# Mutating a minibinder against Soj

The target was sporulation initiation inhibitor protein Soj from Verrucomicrobiota.

Target sequence: MARKIAFLNYKGGVGKTSLIVNTAASLARRGMRVLLMDFDTQSNASIWLMKLERWNKINATGTGSIYSIFDPGVTRLKDCVIKDVVEGKDGEKLLPGLDLVPTTFNLVDLEGEYKPDPKRPSYVIFQEQLAEIESNYDFILFDCPPNVLRASQNGVYCAGEIYVPSNPDALSLIGFTLLVEKLLRFQQSSASFRTTAMGPASQVYGIVFNSIKANTDIEVPKMRMQLRLNQFKTQKRGCAPAAKICTTQIRDAMIVRRAVTLGLPVFLVGTEGSEADSVANDYMRLATEIIENAPPEIK

Starting binder: GIEEIYEMFNDFISSISKSPFKSLVDLSNPKEVQALIDLLSDFLDDSTIEERKQAEDIISKLKDLLEELQ

A model of the two together, with the target as the first chain:
Amino acid sequence: MARKIAFLNYKGGVGKTSLIVNTAASLARRGMRVLLMDFDTQSNASIWLMKLERWNKINATGTGSIYSIFDPGVTRLKDCVIKDVVEGKDGEKLLPGLDLVPTTFNLVDLEGEYKPDPKRPSYVIFQEQLAEIESNYDFILFDCPPNVLRASQNGVYCAGEIYVPSNPDALSLIGFTLLVEKLLRFQQSSASFRTTAMGPASQVYGIVFNSIKANTDIEVPKMRMQLRLNQFKTQKRGCAPAAKICTTQIRDAMIVRRAVTLGLPVFLVGTEGSEADSVANDYMRLATEIIENAPPEIK
Amino acid sequence: GIEEIYEMFNDFISSISKSPFKSLVDLSNPKEVQALIDLLSDFLDDSTIEERKQAEDIISKLKDLLEELQ
């Protein structure tokens, strides 16, 4: 049974793309079978992992992407999976076990093209097709944009766990607060479509402090985030009883930007520098922490 | 002023989250003011009529503040 995890923050600019790409890669590096589903209309994860040349071929039409799955009769989710997406210069598979369902810019038009159907809302579409492929994976990760109304609703609807990338600042605290409220509203409005077989609605399981710059005092922002998280946990509002601020923090590093340029996860950017090893180790520790923080019903 | 905006914002977030809230956003920094405007504007898509009115009042004051800072 795959663990289904949505990466979501209401606030932009928190480094969500680098976090989910390198977390997915670290899980695959540990031998897990991982699917990354890119729901973000900016397509950054897709472009990163496919490189521009491969991505341009699907972006021209949207066929073979998240977008095409919303257009009934065009493609099925299983036919959009790009197996072992991380390739070297000559097409060699550098990281077996990391698969991608890409997105394209066409996804931005979804809201204007989609006609609401009160009997089949757009957020059930991926849950319906996931059964064909879910058994192939240990982890399915959903890269969700901050807007919960569109494609990201599918990620939240399918997921059991939500991980929240955050900066250690006041805006991220506000973003987390608003995220929980939007999540609760979506869970209330979608409850009538939820079956017993799907299990309970998704809950926040982790907050990850990401892109931490050197000399940043995180203690006050961390304390304020912990207090807010505790309030939600006590109220049983959107956060799991086991929800926590992850002990692993991801430092900001120039090597992450270089990894994007190369189309590779950080641990495959071959430098002997301590900085590259340190950030790659941050992501590996986070992958371990996520593995160990499994919901009780998934043990 | 700035203290009025803090009170309005903190009261708004406290109301919607049903728990006390205090922000440390630096309203003297134009980038943080703009980021807060964007956050609240994105939230309006899901808001009730009452929430929308409150959020729009806050956004209006933040836009005035942003002009003053530039």
């Amino acid at each position: 049974m795959a663990r289904k995890i949505a990466f979501l923050n209401y606030k932009g600019g928190v480094g969500k793309t680098s976090l989910i790409v390198n977390t997915a890669a670290s899980l695959a590096r540990r031998g897990m079978r991982v699917l990354l589903m890119d729901f973000d209309t900016q397509s950054n994860a897709s472009i990163w992992l496919m490189k521009l040349e491969r991505w341009n071929k699907i972006n021209a039409t949207g066929t073979g992407s998240i977008y095409s799955i919303f257009d009934p009769g065009v493609t099925r989710l299983k036919d959009c999976v790009i197996k072992d997406v991380v390739e070297g210069k000559d097409g060699e598979k550098l990281l077996p076990g990391l698969d991608l369902v890409p997105t394209t810019f066409n996804l931005v038009d979804l809201e204007g093209e989609y006609k609401p159907d009160p009997k089949r809302p757009s957020y059930v579409i991926f849950q319906e097709q996931l059964a064909e492929i879910e058994s192939n994976y240990d982890f399915i990760l959903f890269d969700c944009p901050p807007n919960v109304l569109r494609a990201s609703q599918n990620g939240v609807y399918c997921a059991g766990e939500i991980y929240v990338p955050s900066n250690p600042d006041a805006l991220s605290l506000i973003g987390f607060t608003l995220l929980v409220e939007k999540l609760l509203r979506f869970q209330q409005s979608s409850a009538s479509f939820r079956t017993t077989a799907m299990g309970p609605a998704s809950q926040v399981y982790g907050i990850v402090f990401n892109s931490i710059k050197a000399n940043t005092d995180i203690e006050v922002p961390k304390m304020r985030m912990q207090l807010r998280l505790n309030q939600f946990k006590t109220q049983k509002r959107g956060c799991a009883p086991a929800a926590k601020i992850c002990t692993t923090q991801i430092r900001d590093a120039m090597i992450v930007r270089r990894a994007v340029t190369l189309g590779l996860p950080v641990f495959l950017v071959g430098t002997e520098g301590s900085e590259a090893d340190s950030v790659a180790n941050d992501y590996m520790r986070l992958a371990t922490e996520i593995i160990e923080n499994a919901p009780p019903e998934i043990k | 002023g700035i203290e009025e905006i803090y009170e309005m914002f903190n009261d708004f977030i406290s109301s919607i989250s049903k728990s006390p809230f205090k922000s440390l956003v630096d309203l003297s920094n134009p980038k943080e003011v703009q980021a807060l405007i964007d956050l609240l504007s994105d939230f309006l898509d899901d808001s009730t009529i009452e929430e929308r009115k409150q959020a729009e009042d806050i956004i209006s004051k933040l836009k005035d503040l942003l002009e003053e800072l530039q």

All structures and binding effects here were computed rather than measured, so they may be mistaken.

## Trial 1: phenylalanine in place of Leu39

In the starting binder, which served as the first reference, Leu39 of helix 2 rested against Soj's Tyr10, Lys11 and Ile174. Phenylalanine was predicted to bind far worse and was dropped. The variant could not be placed reliably on the target, perhaps because the ring was too bulky.

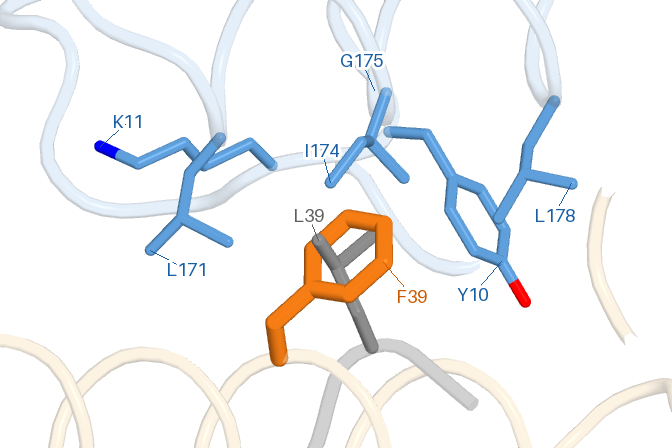
Phenylalanine (orange) in place of Leu39 (gray), with Soj's Tyr10, Lys11 and Ile174 among the target residues (blue). In every panel, a dashed line is a polar contact in that particular model; the text counts only contacts that most of the models share.

## Trial 2: glutamine in place of Phe43

Phe43, one turn along helix 2, touched Soj's Tyr10, Leu178 and Lys182, with a backbone hydrogen bond to Tyr10. The modelled interaction got weaker, so the reference stood. Glutamine kept only the Leu178 contact, suggesting that a polar amide covered this surface less well than an aromatic ring.

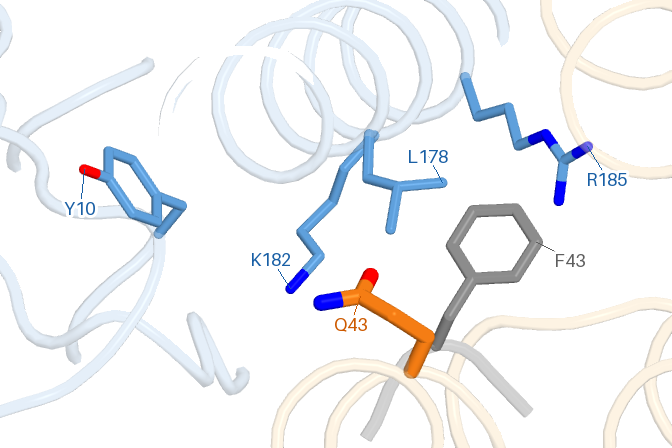
Glutamine in place of Phe43, beside Soj's Tyr10, Leu178 and Lys182.

## Trial 3: isoleucine in place of Pro20

Pro20, in the loop after the binder's first helix, made a backbone hydrogen bond to Soj's Arg228. The calculation strongly disfavored isoleucine, and proline stayed. No dependable binding arrangement emerged. Proline restricts the backbone and may have held the loop in shape for that bond.

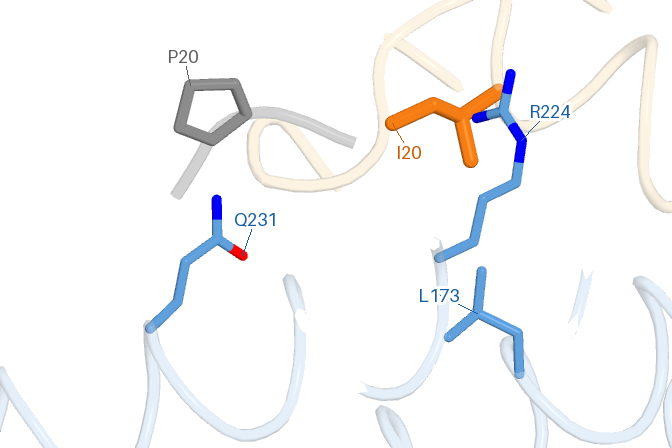
Isoleucine in place of Pro20, overlaid on the reference pose near Soj's Leu173, Arg224 and Gln231.

## Trial 4: aspartate in place of Phe21

In the same loop, Phe21 lay against Soj's Leu173, Ile174 and Arg228. Predicted binding was about the same with aspartate, which was not adopted. It formed a salt bridge to Soj's Arg228 and a hydrogen bond to Gln231, while the binder's Ser17 and Ser19 lost their hydrogen bonds to that arginine. Gains and losses plausibly cancelled.

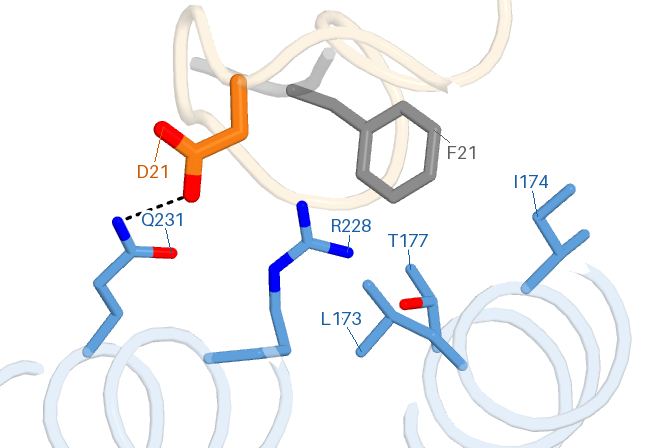
Aspartate in place of Phe21, with Soj's Leu173, Ile174, Arg228 and Gln231.

## Trial 5: valine in place of Leu39

This mutation shortened the helix 2 side chain that met Soj's Tyr10, Lys11 and Ile174. The variant was expected to be a much weaker binder and was set aside. Its position on Soj was uncertain. Valine has less reach than leucine and suits helices less well, and either could have mattered.

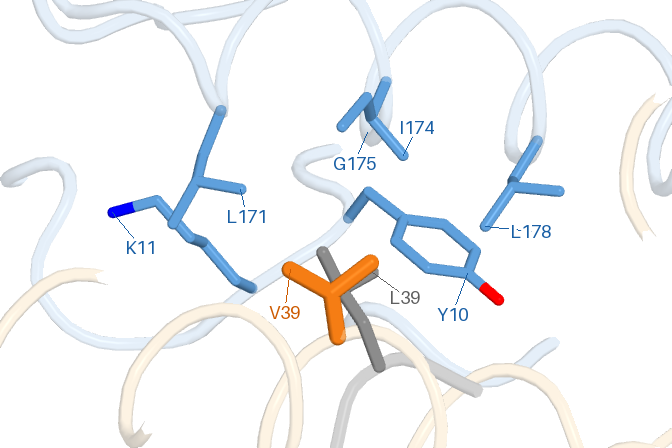
Valine in place of Leu39, near Soj's Tyr10, Lys11 and Ile174.

## Trial 6: isoleucine in place of Phe43

Here a branched side chain replaced the binder's ring against Soj's Tyr10, Leu178 and Lys182. The modelled interface deteriorated sharply, leaving the reference unchanged. There was no trustworthy complex to inspect, but together with glutamine, the result suggested that the ring's size and shape mattered beyond hydrophobicity alone.

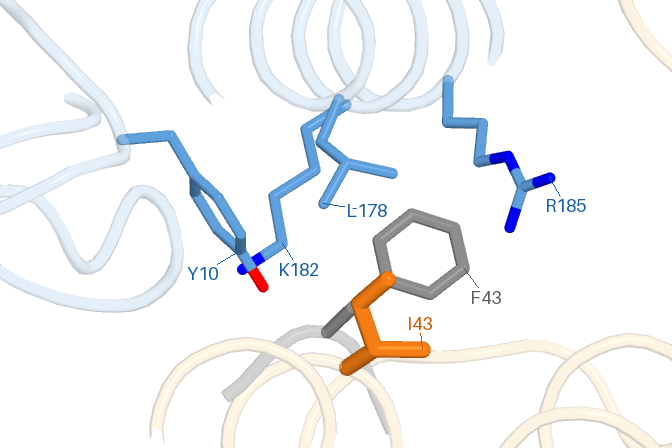
Isoleucine in place of Phe43, overlaid on the reference pose beside Soj's Tyr10, Leu178 and Lys182.

## Trial 7: aspartate in place of Ser23

The binder's loop residue Ser23 only grazed Soj's Ala170 and Ile174. With aspartate, the modelled interaction became much weaker, so serine remained. The calculation found no convincing placement for the variant. A charge beside those nonpolar residues may have been costly, or the loop may have changed shape.

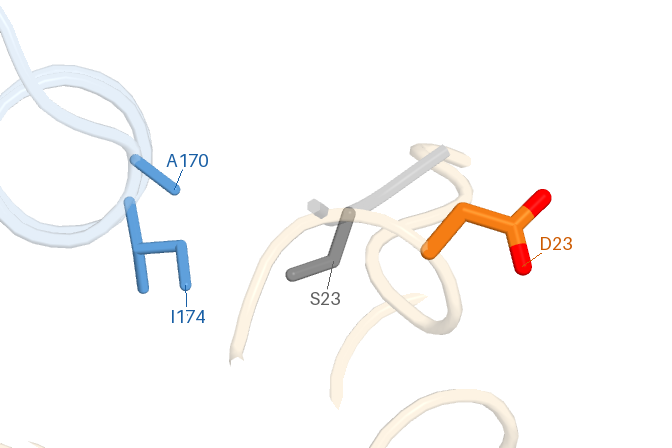
Aspartate in place of Ser23, near Soj's Ala170 and Ile174.

## Trial 8: leucine in place of Ile16

From helix 1, Ile16 brushed Soj's Leu178, Glu181, Arg185 and Arg237. The calculation was essentially indifferent to leucine, and the reference stood. Leucine made the same glancing contacts, consistent with a position loose enough for either isomer.

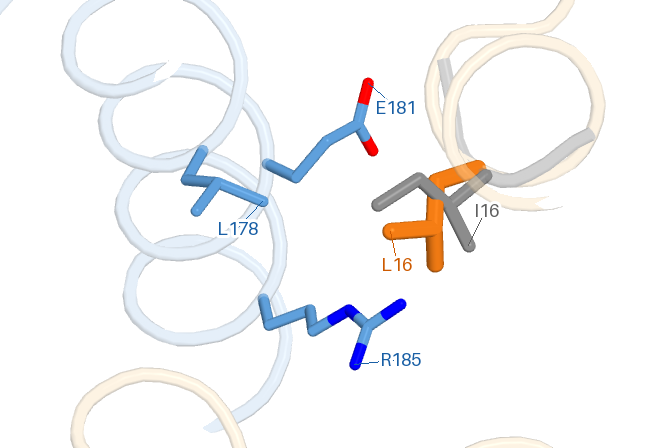
Leucine in place of Ile16, with Soj's Leu178, Glu181 and Arg185.

## Trial 9: leucine in place of Pro20

This trial replaced the loop proline whose backbone bonded to Soj's Arg228. Leucine was predicted to bind far worse and was discarded. As with isoleucine, the binding geometry was unresolved, supporting the idea that the loop depended on proline's rigidity.

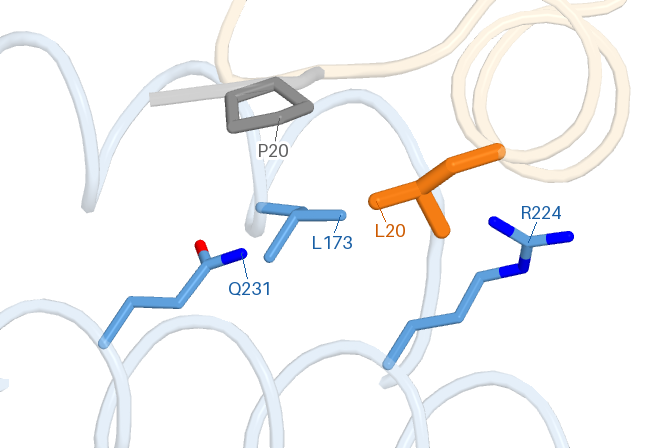
Leucine in place of Pro20, overlaid on the reference pose near Soj's Leu173, Arg224 and Gln231.

## Trial 10: leucine in place of Ala35

Ala35 of helix 2 sat against Soj's Leu171. Leucine was disfavored by the calculation and was not kept. It found no stable contact, and the binder shifted, losing hydrogen bonds from its Lys18 and Ser19 to Soj's Gln235 and Arg228, respectively. The larger side chain probably did not fit the original arrangement.

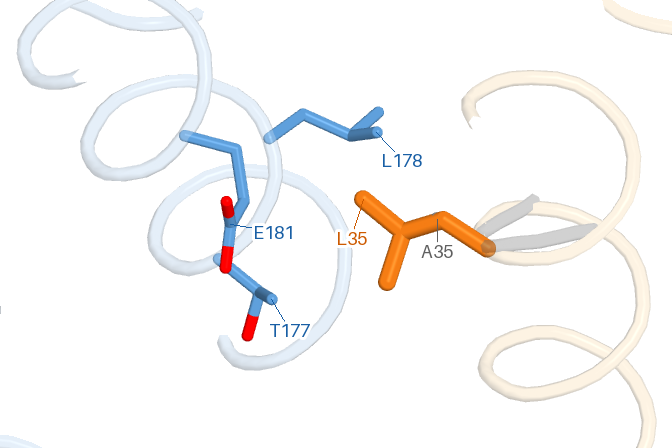
Leucine in place of Ala35, with the old binder overlaid on the new pose near Soj's Thr177, Leu178 and Glu181.

## Trial 11: phenylalanine in place of Ser47

Ser47, in the loop after helix 2, scarcely reached Soj's Arg185. The modelled interface improved greatly, and this variant became the reference. The new ring settled against Soj's Leu178, and the binder's Ile16 gained contact with Soj's Glu181. Covering more nonpolar surface likely helped outweigh the losses, which included backbone hydrogen bonds to Soj's Tyr10.

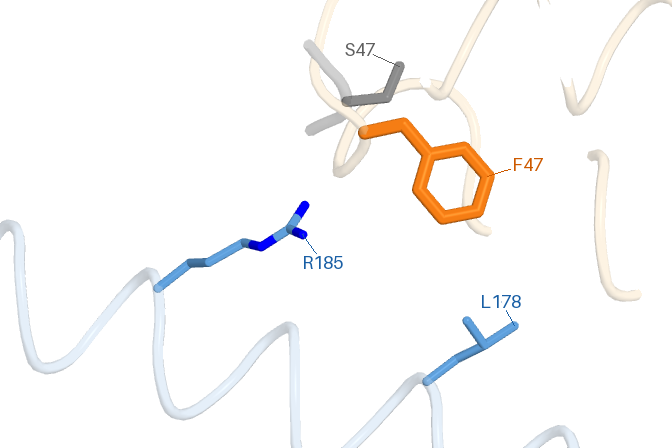
Phenylalanine in place of Ser47, beside Soj's Leu178 and Arg185.

## Trial 12: methionine in place of Ile13

In the new reference, Ile13 of helix 1 touched Soj's Leu178. Methionine was predicted to bind better and was carried forward with Phe47. It kept that contact and also reached Soj's Ile174 and Thr177, probably because its longer, flexible chain could follow the target helix.

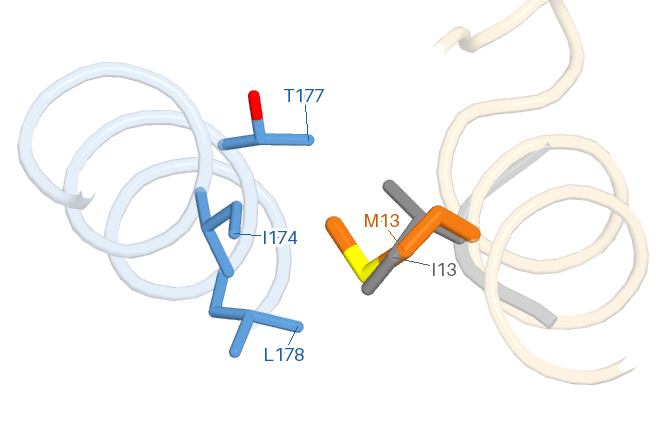
Methionine in place of Ile13, with Soj's Ile174, Thr177 and Leu178.

## Trial 13: arginine in place of Leu39

By now, the binder's Leu39 lay against Soj's Ile174 and Gly175. Arginine made the modelled interaction far weaker, so leucine stayed. The new side chain sat against Soj's Lys11, and contacts elsewhere with Soj's Leu171, Lys182 and Gln235 were lost. Repulsion between positive charges likely compounded a poor fit, since uncharged replacements had also been disfavored here.

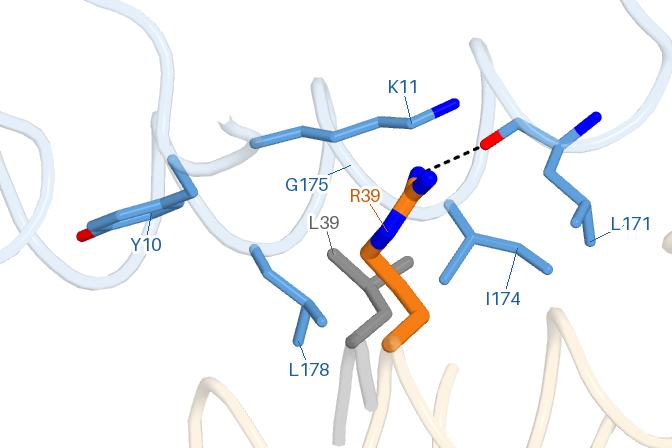
Arginine in place of Leu39, near Soj's Lys11, Ile174 and Gly175.

## Trial 14: leucine in place of Phe9

Phe9 of helix 1 leaned on Soj's Ile174. Predicted binding hardly moved, and the mutation was not retained. Leucine only skimmed that residue, while the binder's Leu39 picked up Soj's Leu171. Either the ring contributed little or the added contact compensated.

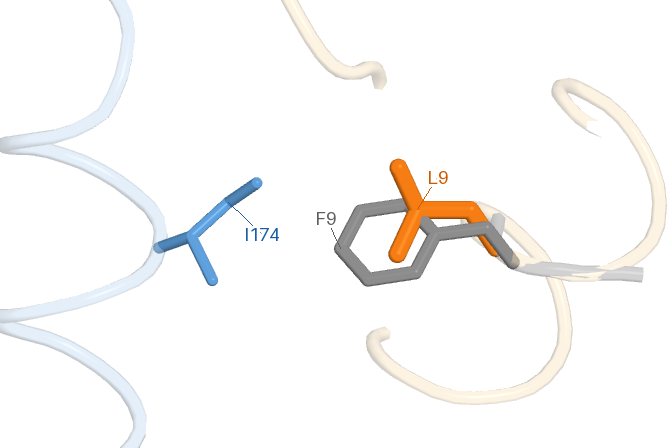
Leucine in place of Phe9, beside Soj's Ile174.

## Trial 15: glutamate in place of Leu24

Leu24, in the binder's first loop, rested against Soj's Arg224. The glutamate variant was expected to be a stronger binder and became the reference. It preserved the contact and added a salt bridge to the arginine, the likely source of the gain.

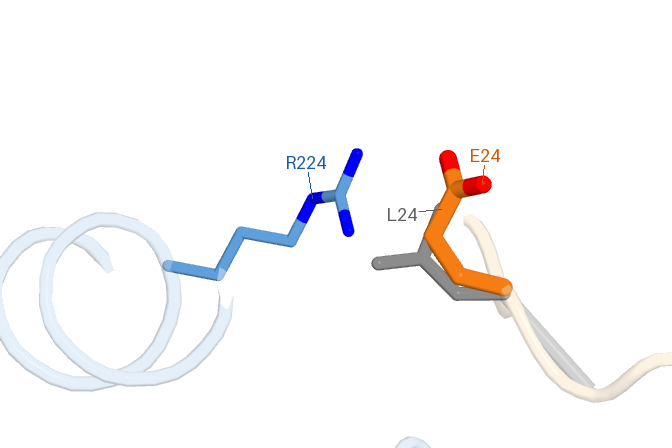
Glutamate in place of Leu24, beside Soj's Arg224.

## The resulting design

The best design combined phenylalanine in place of Ser47, methionine in place of Ile13 and glutamate in place of Leu24. It was predicted to bind far better than the start, with a confidently modelled interface.

Final binder: GIEEIYEMFNDFMSSISKSPFKSEVDLSNPKEVQALIDLLSDFLDDFTIEERKQAEDIISKLKDLLEELQ

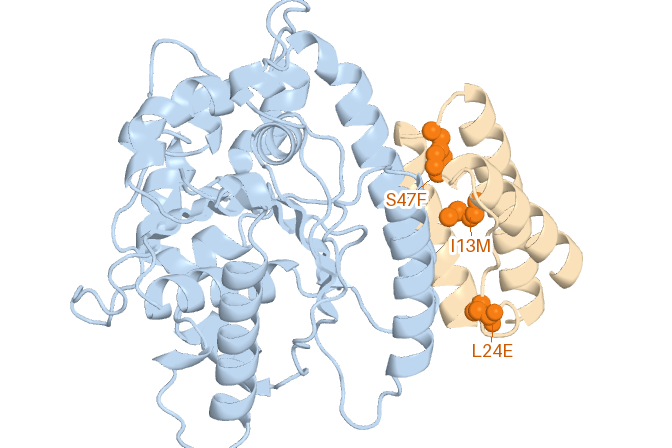
The final complex, with Soj pale blue, the binder pale orange and the mutated side chains as orange spheres.

## What Soj wants from a binder

The predictions favored hydrophobic coverage of Soj's helical surface from Leu171 to Leu179. On the binder, that meant flexible methionine at 13, small alanine at 35, leucine at 39, and aromatic rings at 43 and 47.

Around this core, they favored polar partners for Soj's positive residues. The binder's Glu24, Asp46 and Glu51 paired with Soj's Arg224, Lys182 and Arg185, respectively, although only the first pairing was probed directly. The binder's Ser17, Ser19 and Pro20 backbone hydrogen-bonded to Soj's Arg228.

Binder positions 9, 16 and 21 each tolerated the one substitution tried. The calculations argued against replacing Pro20, removing the ring at 43, putting leucine at 35 or aspartate at 23, and making position 39 shorter, bulkier or positively charged.